# Fitting a helical minibinder to an SCP2 domain

How do you hold on to a surface made of leucines, a methionine, a tyrosine and threonines, with an aspartate on a nearby loop? Its greasy side chains offer surface to bury, while its hydroxyls and carboxylate need either water or a polar partner. That is the problem posed by this mostly helical site on an SCP2 sterol-binding domain-containing protein from an Alphaproteobacteria bacterium. Every structure and outcome here is a computational prediction, and none comes from an assay.

Here is the target: MYSVGMSLEDLQQKIMTKLSLAPPLGAKIKFDCGEDGLILLDGTGPAPVFSTGAAAEAEADTTMHCTAETLRGIAAGTTDPTLAYMTGSLRIEGSLGYALKLAGILGD

And here is our starting minibinder, 72 residues long: DLEEFARRLLRLYRRFKAGEITAEEALRRGRRLLEEYKREVRDNEQLRQQAEKAFAALETLVHEEQAAQAAQ

Folding the sequences together gives this model.
């Protein structure tokens, strides 16, 4: 295997591609992946925008806490995000509805 | 184990979302599954707490879906 997992940039691109094919999310979602970093997805405009670093610390409607591995699995469709939520592998703060909306977009 | 328990709850949620059972029925069956699992793992407080959180997640998912359906 020449890649152990999807890089953060590859993950962002995959999410961007899926979101571009769907109606606007209408919310800001923060991905807190611990040591792998913090990403803010601003889905309130006509096109989604990702921010990292200090800009990613801005307020969001929903924060998803999980490992980067779990997030990669959700984005790739190999991890059921609802099951991850029920088992505690994915913790959601703020709006659950926006998190589920995003999960549905990523799983199609 | 905990994952199997959570999958049973997920199946109840999906049946409710598909209109096969009511929200009340999903939560009633989910509570029954929770109490059965808690008895199976009564010596493991961490698993009991995780099971209670999984059931709370089912409650939240069912209520969110009800709100979404009412808004349609």
């Amino acid at each position: 295997m020449y890649s152990v997992g999807m890089s953060l940039e590859d993950l962002q691109q995959k999410i961007m591609t899926k979101l571009s094919l769907a109606p606007p999310l209408g919310a800001k979602i923060k991905f807190d992946c611990g040591e792998d970093g913090l990403i803010l997805l601003d889905g309130t405009g006509p096109a989604p925008v990702f921010s990292t670093g200090a800009a990613a610390e801005a307020e969001a409607d929903t924060t998803m806490h999980c490992t980067a591995e779990t997030l990669r699995g959700i984005a790739a469709g190999t991890t059921d995000p609802t099951l991850a939520y029920m088992t505690g592998s994915l913790r959601i703060e703020g709006s659950l509805g926006y998190a589920l909306k995003l999960a549905g977009i990523l799983g199609d | 184990d905990l994952e199997e328990f959570a999958r049973r709850l997920l199946r109840l949620y999906r049946r409710f979302k598909a209109g096969e059972i009511t929200a009340e029925e999903a939560l009633r069956r989910g509570r029954r599954l929770l109490e059965e699992y808690k008895r199976e793992v009564r010596d493991n407080e961490q698993l009991r707490q995780q099971a209670e959180k999984a059931f709370a997640a089912l409650e939240t998912l069912v209520h969110e879906e009800q709100a979404a359906q009412a808004a349609q």

From the binder's first helix, R7 lies against the target's L83, L9 against M86, and L10 against T82 and L83, while R14 forms a salt bridge with D80. From its third helix, A57, L58 and L61 gather around the target's M86. A57 and L61 also meet Y85, L61 reaches T82 and L100, and T60 and E64 rest on L96.

Every residue numbered 80 or higher belongs to the target, and every swap is in the binder. Each mutant is built from, and compared with, the best design so far, which we call the parent.

## Mutant 1

Swapped into the parent, A6→I/R14→K/A54→V is predicted to impair binding severely. Both alanines sit just within reach of the target's M86, so branched replacements may crowd it, and lysine may pair differently with D80. No reliable bound structure emerges to settle the matter.

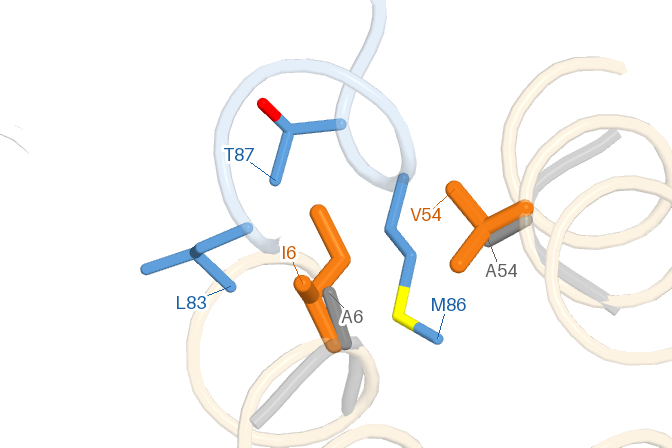
A6→I/A54→V overlaid on the parent's pose near target L83, M86 and T87, with old side chains gray, new ones orange and target residues blue. Each close-up shows one of several predicted models, with close polar atoms joined by dashes; some don't hold up in repeat predictions, and the text doesn't count them.

## Mutant 2

When A57→V/L58→A/E64→D is introduced, modelled binding is weakened. Valine keeps the contacts with target Y85 and M86, but A58 only grazes M86, and the shorter D64 lets go of L96. The binder's L61 also loses Y85 and M86, so looser packing along the third helix is a likely cause.

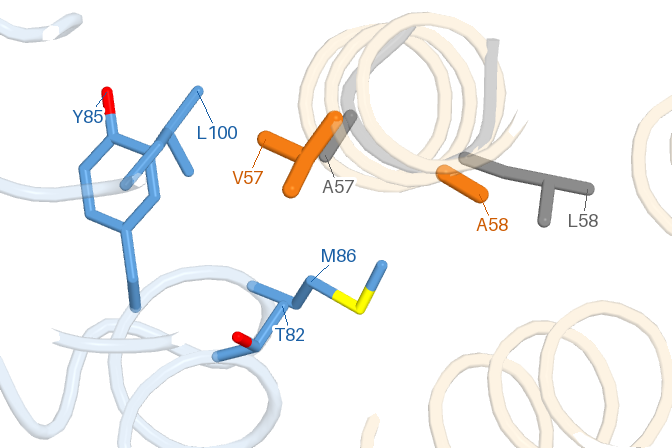
A57→V/L58→A near target Y85 and M86, with the parent overlaid on the new pose.

## Mutant 3

What happens with A6→M/L61→P/E64→S is that predicted binding drops sharply, and no convincing complex forms. L61 spans the target's T82, Y85, M86 and L100. Proline has far less reach and lacks the backbone NH a helix needs, making it our main suspect among these swaps.

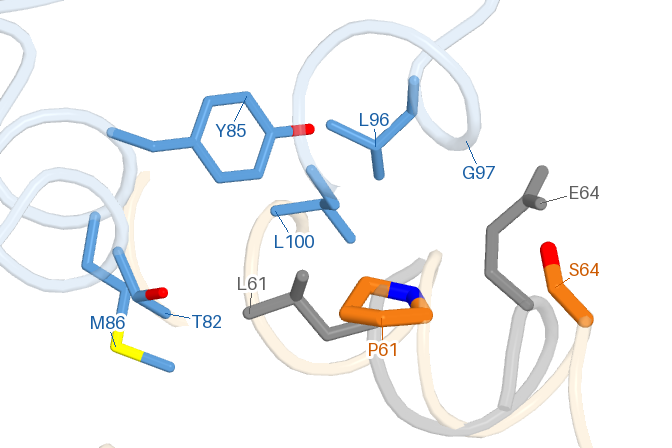
L61→P/E64→S overlaid on the parent's pose, beside target Y85, M86, L96 and L100.

## Mutant 4

In the L10→R/A57→K/L58→D mutant, computed recognition of the target is far poorer. The binder can no longer be placed with confidence. Nonpolar side chains covering target T82, L83, Y85 and M86 have all become charged, and stripping water from those charges probably costs too much.

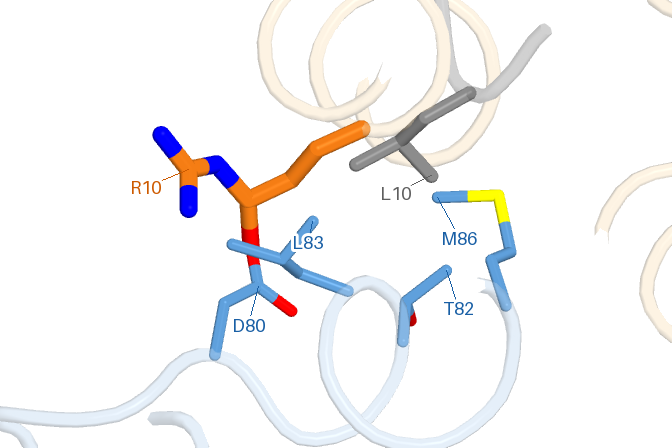
L10→R beside target D80, T82, L83 and M86.

## Mutant 5

Now take L9→F/R14→A/A57→L/L58→M: predicted binding goes down. F9 still meets the target's M86, L57 extends to T82 and L100, and the start of the first helix gains contact with M86 and T87. But the D80 salt bridge disappears, M58 only brushes M86, L61 loses Y85 and M86, and E64 loses L96. The larger residue at 57 may be displacing its neighbours.

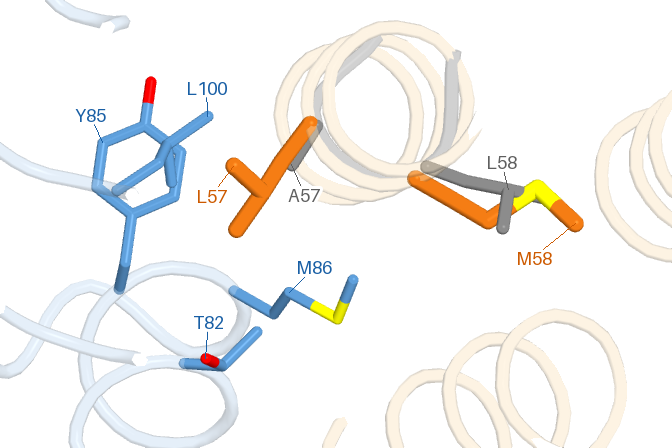
A57→L/L58→M near target T82, Y85, M86 and L100, with the parent overlaid on the new pose.

## Mutant 6

The combination E36→R/T60→N/E64→Q/A67→R seems to help modelled binding, and it becomes the parent. Position 60 trades packing against the target's L96 for a hydrogen bond to Y85. Q64 keeps L96 and adds G97 and L100, plausibly because a neutral amide settles among leucines more easily than a carboxylate. Neither new arginine makes a lasting target contact, though we cannot divide the credit among swaps made together.

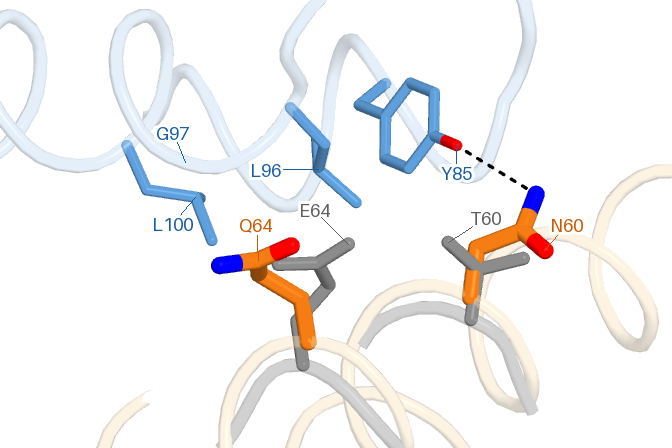
T60→N/E64→Q beside target Y85, L96, G97 and L100.

## Mutant 7

Put into this new parent, E3→M/R7→Q/A57→S/L61→E greatly impairs predicted binding, leaving no dependable pose. Glutamate would bring a charge to where leucine covers the target's Y85, M86 and L100, which looks like the largest penalty. Serine adds polarity next door, and the arginine lying on L83 is gone too.

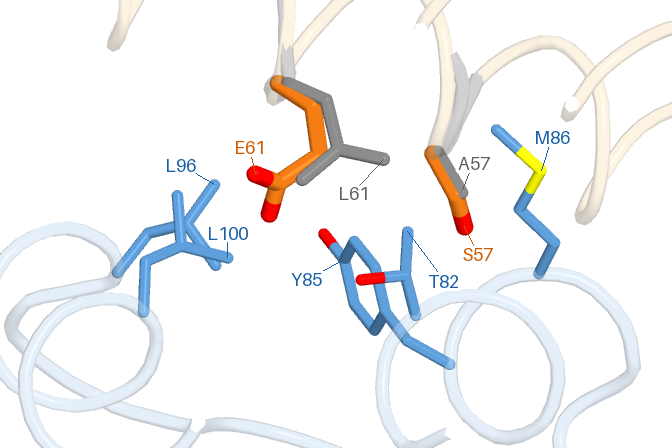
A57→S/L61→E overlaid on the parent's pose, near target Y85, M86 and L100.

## Mutant 8

When we introduce L9→I/L10→E/N60→M, expected binding is much weakened, and the binder finds no clear position. In the parent, L10 covers target T82, L83 and M86. A glutamate there would probably be partly buried and repelled by nearby D80. Methionine also removes the amide that bonds to Y85.

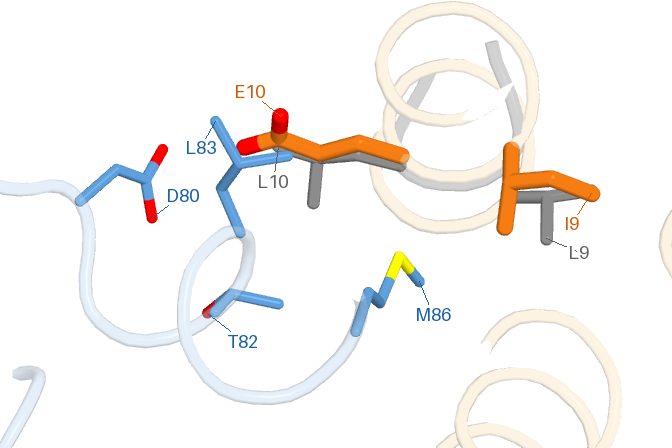
L9→I/L10→E overlaid on the parent's pose, near target D80, T82, L83 and M86.

## Mutant 9

What happens with K53→N/F55→Y/A68→V is that predicted binding goes up, so these swaps join the parent. All lie in the third helix, and none steadily touches the target before or after. Q64 even loses its contact with the target's L100. The contacts do not explain this gain, although an effect on the binder's own fold is possible.

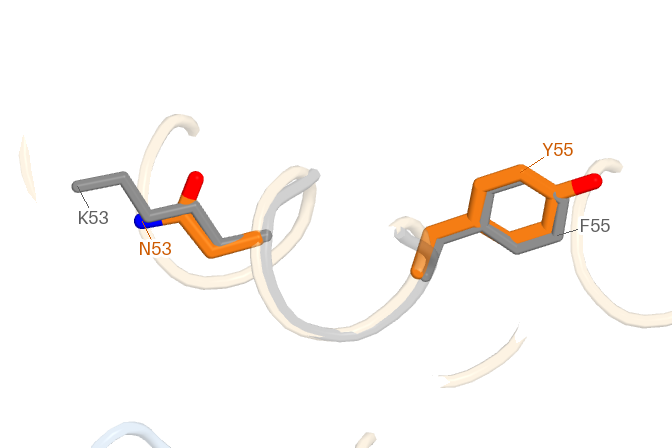
K53→N/F55→Y, with no target residue near enough to be drawn.

## Mutant 10

In the E3→D/R7→K/L61→P mutant, modelled recognition is far poorer, with no trustworthy complex. The first-helix swaps, near the target's L83, preserve their charges. Proline is again the drastic change, and it likely distorts the third helix while uncovering Y85, M86 and L100.

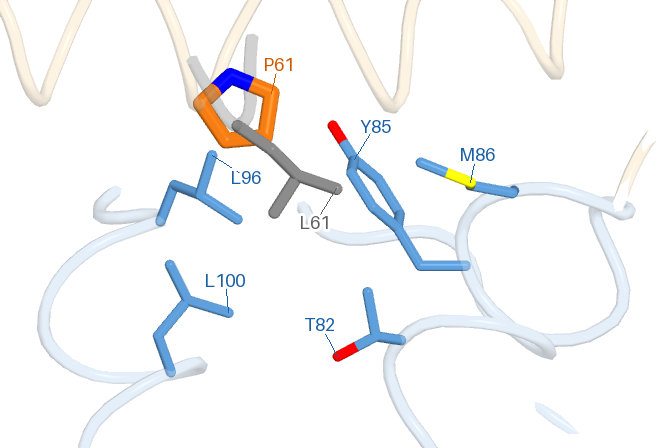
L61→P overlaid on the parent's pose, facing target Y85, M86 and L100.

## Mutant 11

Consider L10→Y/Y13→L/L58→F: computed binding goes down. Y10 hydrogen-bonds to the target's D80 and keeps T82 and M86, but gives up L83, and R14 loses its salt bridge to D80. L13 stays marginal and F58 still meets M86. The new hydrogen bond apparently fails to repay what is lost.

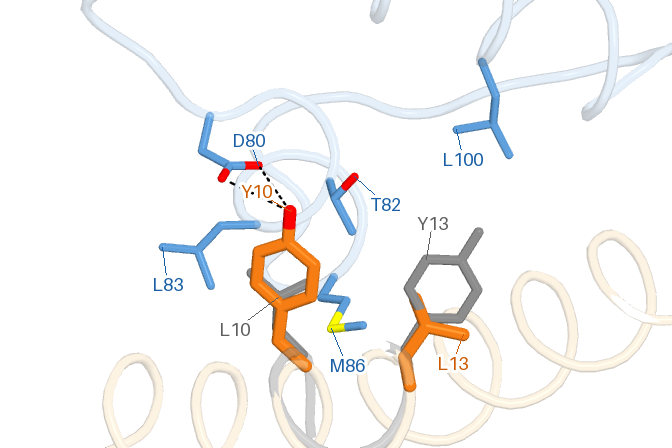
L10→Y/Y13→L beside target D80, T82, L83 and M86.

## Mutant 12

The set E3→Y/A6→L/N60→I seems to hurt predicted binding badly, and no settled pose remains. E3 and A6 only skim the target around L83 and T87, where there may be little room for bulky replacements. Isoleucine at 60 also cannot supply the side-chain hydrogen bond to Y85.

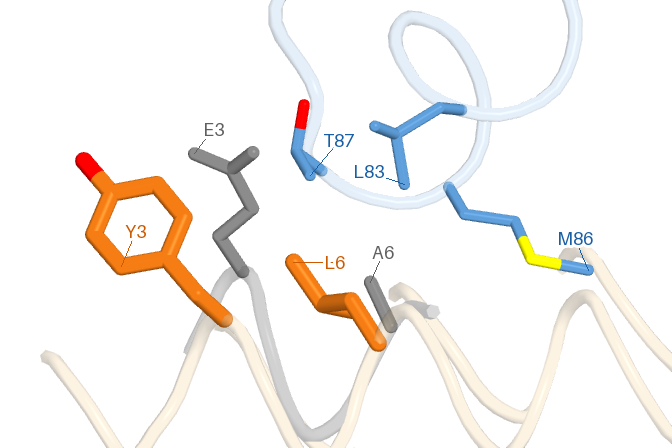
E3→Y/A6→L overlaid on the parent's pose, near target L83, M86 and T87.

## Mutant 13

Swapped into the parent, L2→P/A6→M/A57→E is expected to impair binding severely. Without a credible complex, we reason from the parent. Glutamate would press a charge against the target's Y85 and M86, methionine could overfill position 6, and proline might disturb the start of the first helix.

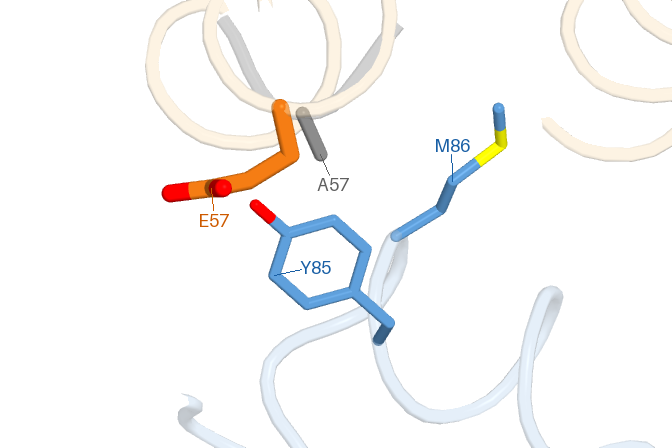
A57→E overlaid on the parent's pose, against target Y85 and M86.

## Mutant 14

When E3→R/Y13→R/R14→A is introduced, predicted binding is essentially unchanged, and we keep the parent. The salt bridge to target D80 vanishes, L58 and L61 lose M86, and Q64 regains L100, while both new arginines merely brush the surface. So the bridge appears dispensable here, though the other swaps may be compensating.

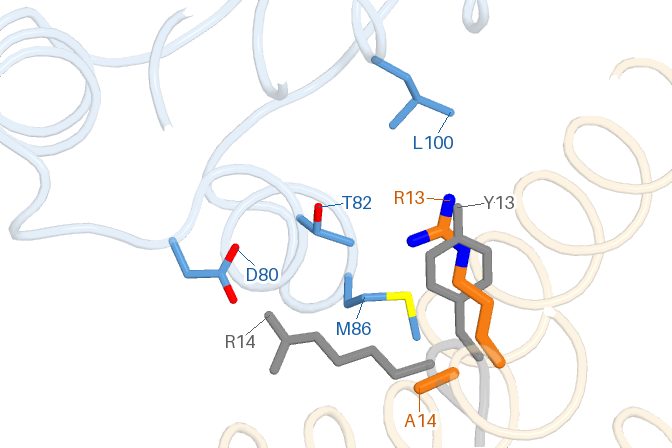
Y13→R/R14→A beside target D80, T82, M86 and L100.

## Mutant 15

What happens with A6→Q/R14→E/A57→V/L61→V is that modelled binding falls steeply, and the pose becomes uncertain. E14 would face the target's D80 with a like charge. Positions 6 and 57 grow while 61 shrinks, which probably spoils the fit around M86.

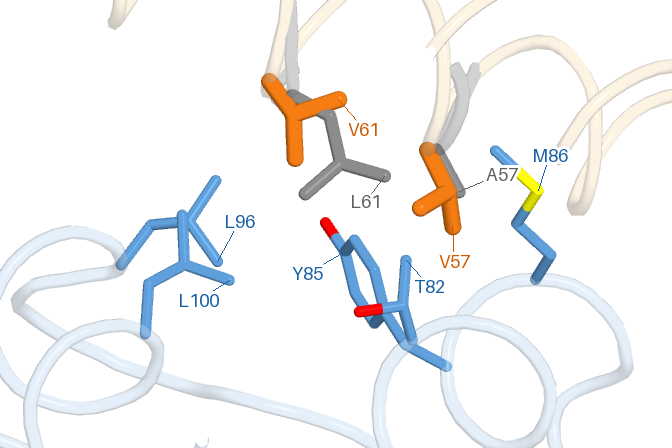
A57→V/L61→V overlaid on the parent's pose, near target Y85, M86 and L100.

## Mutant 16

In the E3→D/L10→M/N60→D/L61→F mutant, predicted recognition is much poorer. Yet F61 adds the target's T82 and L96, D60 keeps the Y85 hydrogen bond and touches L96, and Q64 regains L100. The visible loss is M10 leaving L83, so the contacts hardly explain a drop this large. Burying a charge at 60, or fitting a rigid ring at 61, may carry a hidden cost.

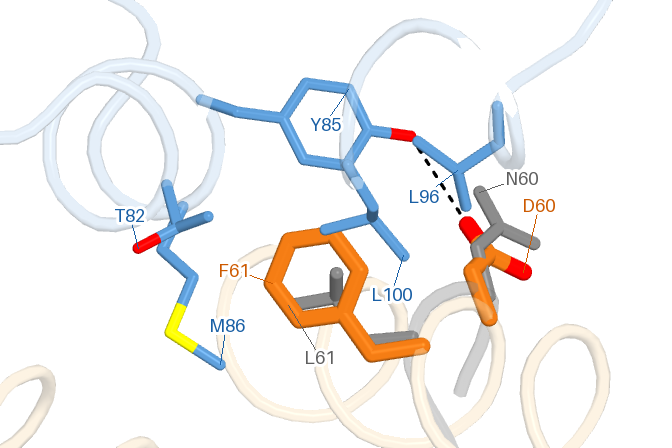
N60→D/L61→F beside target T82, Y85, M86, L96 and L100.

## Mutant 17

Now take R7→V/L10→F/A54→F: expected binding goes far down, with no well-defined complex. Valine may be too short to reach the target's L83 as arginine does. The phenylalanines would approach M86 from both helices and could wedge the proteins apart.

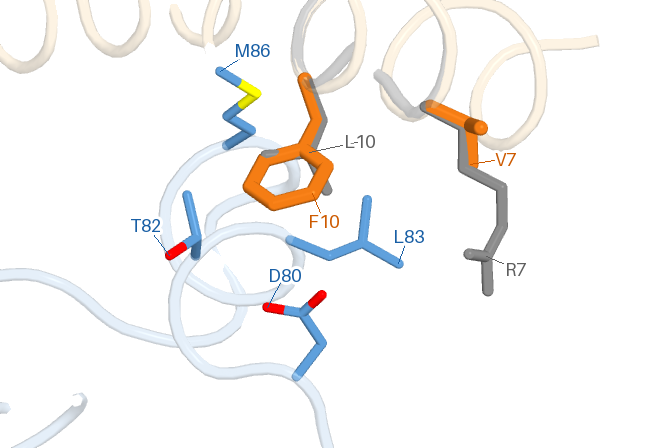
R7→V/L10→F overlaid on the parent's pose, near target T82, L83 and M86.

## Mutant 18

The combination A6→W/R7→Q/L61→S seems to hurt computed binding greatly, and the binder has no reliable placement. Tryptophan probably collides with the target around L83 and T87, while a small polar serine cannot cover Y85, M86 and L100 as leucine does.

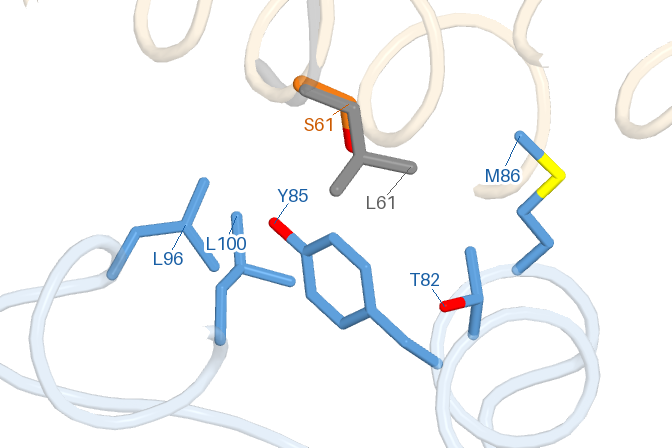
L61→S overlaid on the parent's pose, facing target Y85, M86 and L100.

## Mutant 19

Swapped into the parent, R14→A/A57→R/L61→T strongly impairs predicted binding. R57 does hydrogen-bond to the backbone of target Y85 and M86. However, positions 9 and 61 both lose M86, Q64 shifts from L96 to L100, and the D80 bridge goes. The added polar bonds seem a poor exchange for the lost packing.

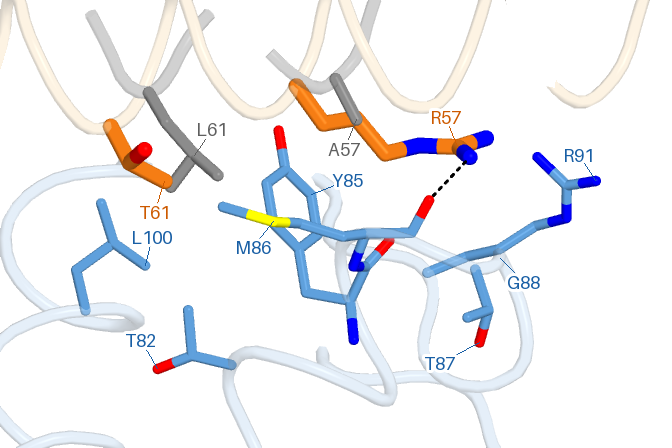
A57→R/L61→T beside target Y85, M86 and L100.

## What this target wants

The best design is mutant 9, which carries E36→R/K53→N/F55→Y/T60→N/E64→Q/A67→R/A68→V and is predicted to bind far better than the starting design.

Its sequence is: DLEEFARRLLRLYRRFKAGEITAEEALRRGRRLLERYKREVRDNEQLRQQAENAYAALENLVHQEQRVQAAQ

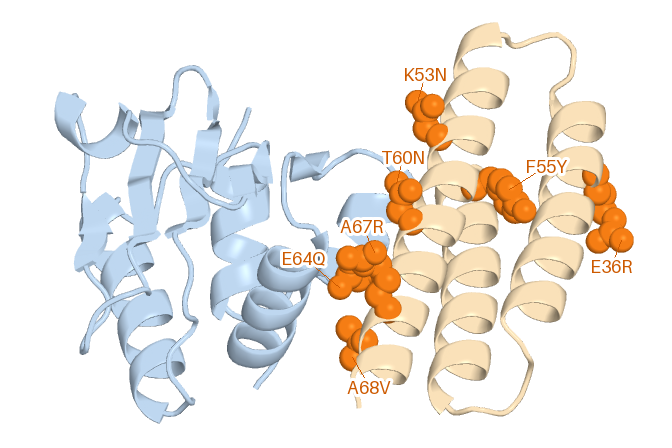
The final complex, with the target pale blue, the binder pale orange and the side chains that differ from the start as orange spheres.

The predictions favor a nonpolar cradle for the target's M86, built from binder L9, L10, A57, L58 and L61, with R7 resting on L83. They favor leucine at 10, 58 and 61, and a small alanine at 6, 54 and 57. Every mutant that changes one of those leucines or alanines fares worse, although no swap is ever tested alone.

At the edge of that cradle, the favored design has neutral amides, with N60 bonding to the target's Y85 and Q64 lying against L96 and G97. R14 pairs with D80, but one mutant gives up that bridge at no apparent cost.

What the predictions advise against is charge in the nonpolar centre, proline in a contacting helix, and bulk where the alanines approach the target. Extra contacts can accompany weaker predicted binding, so judge each new one by what it displaces.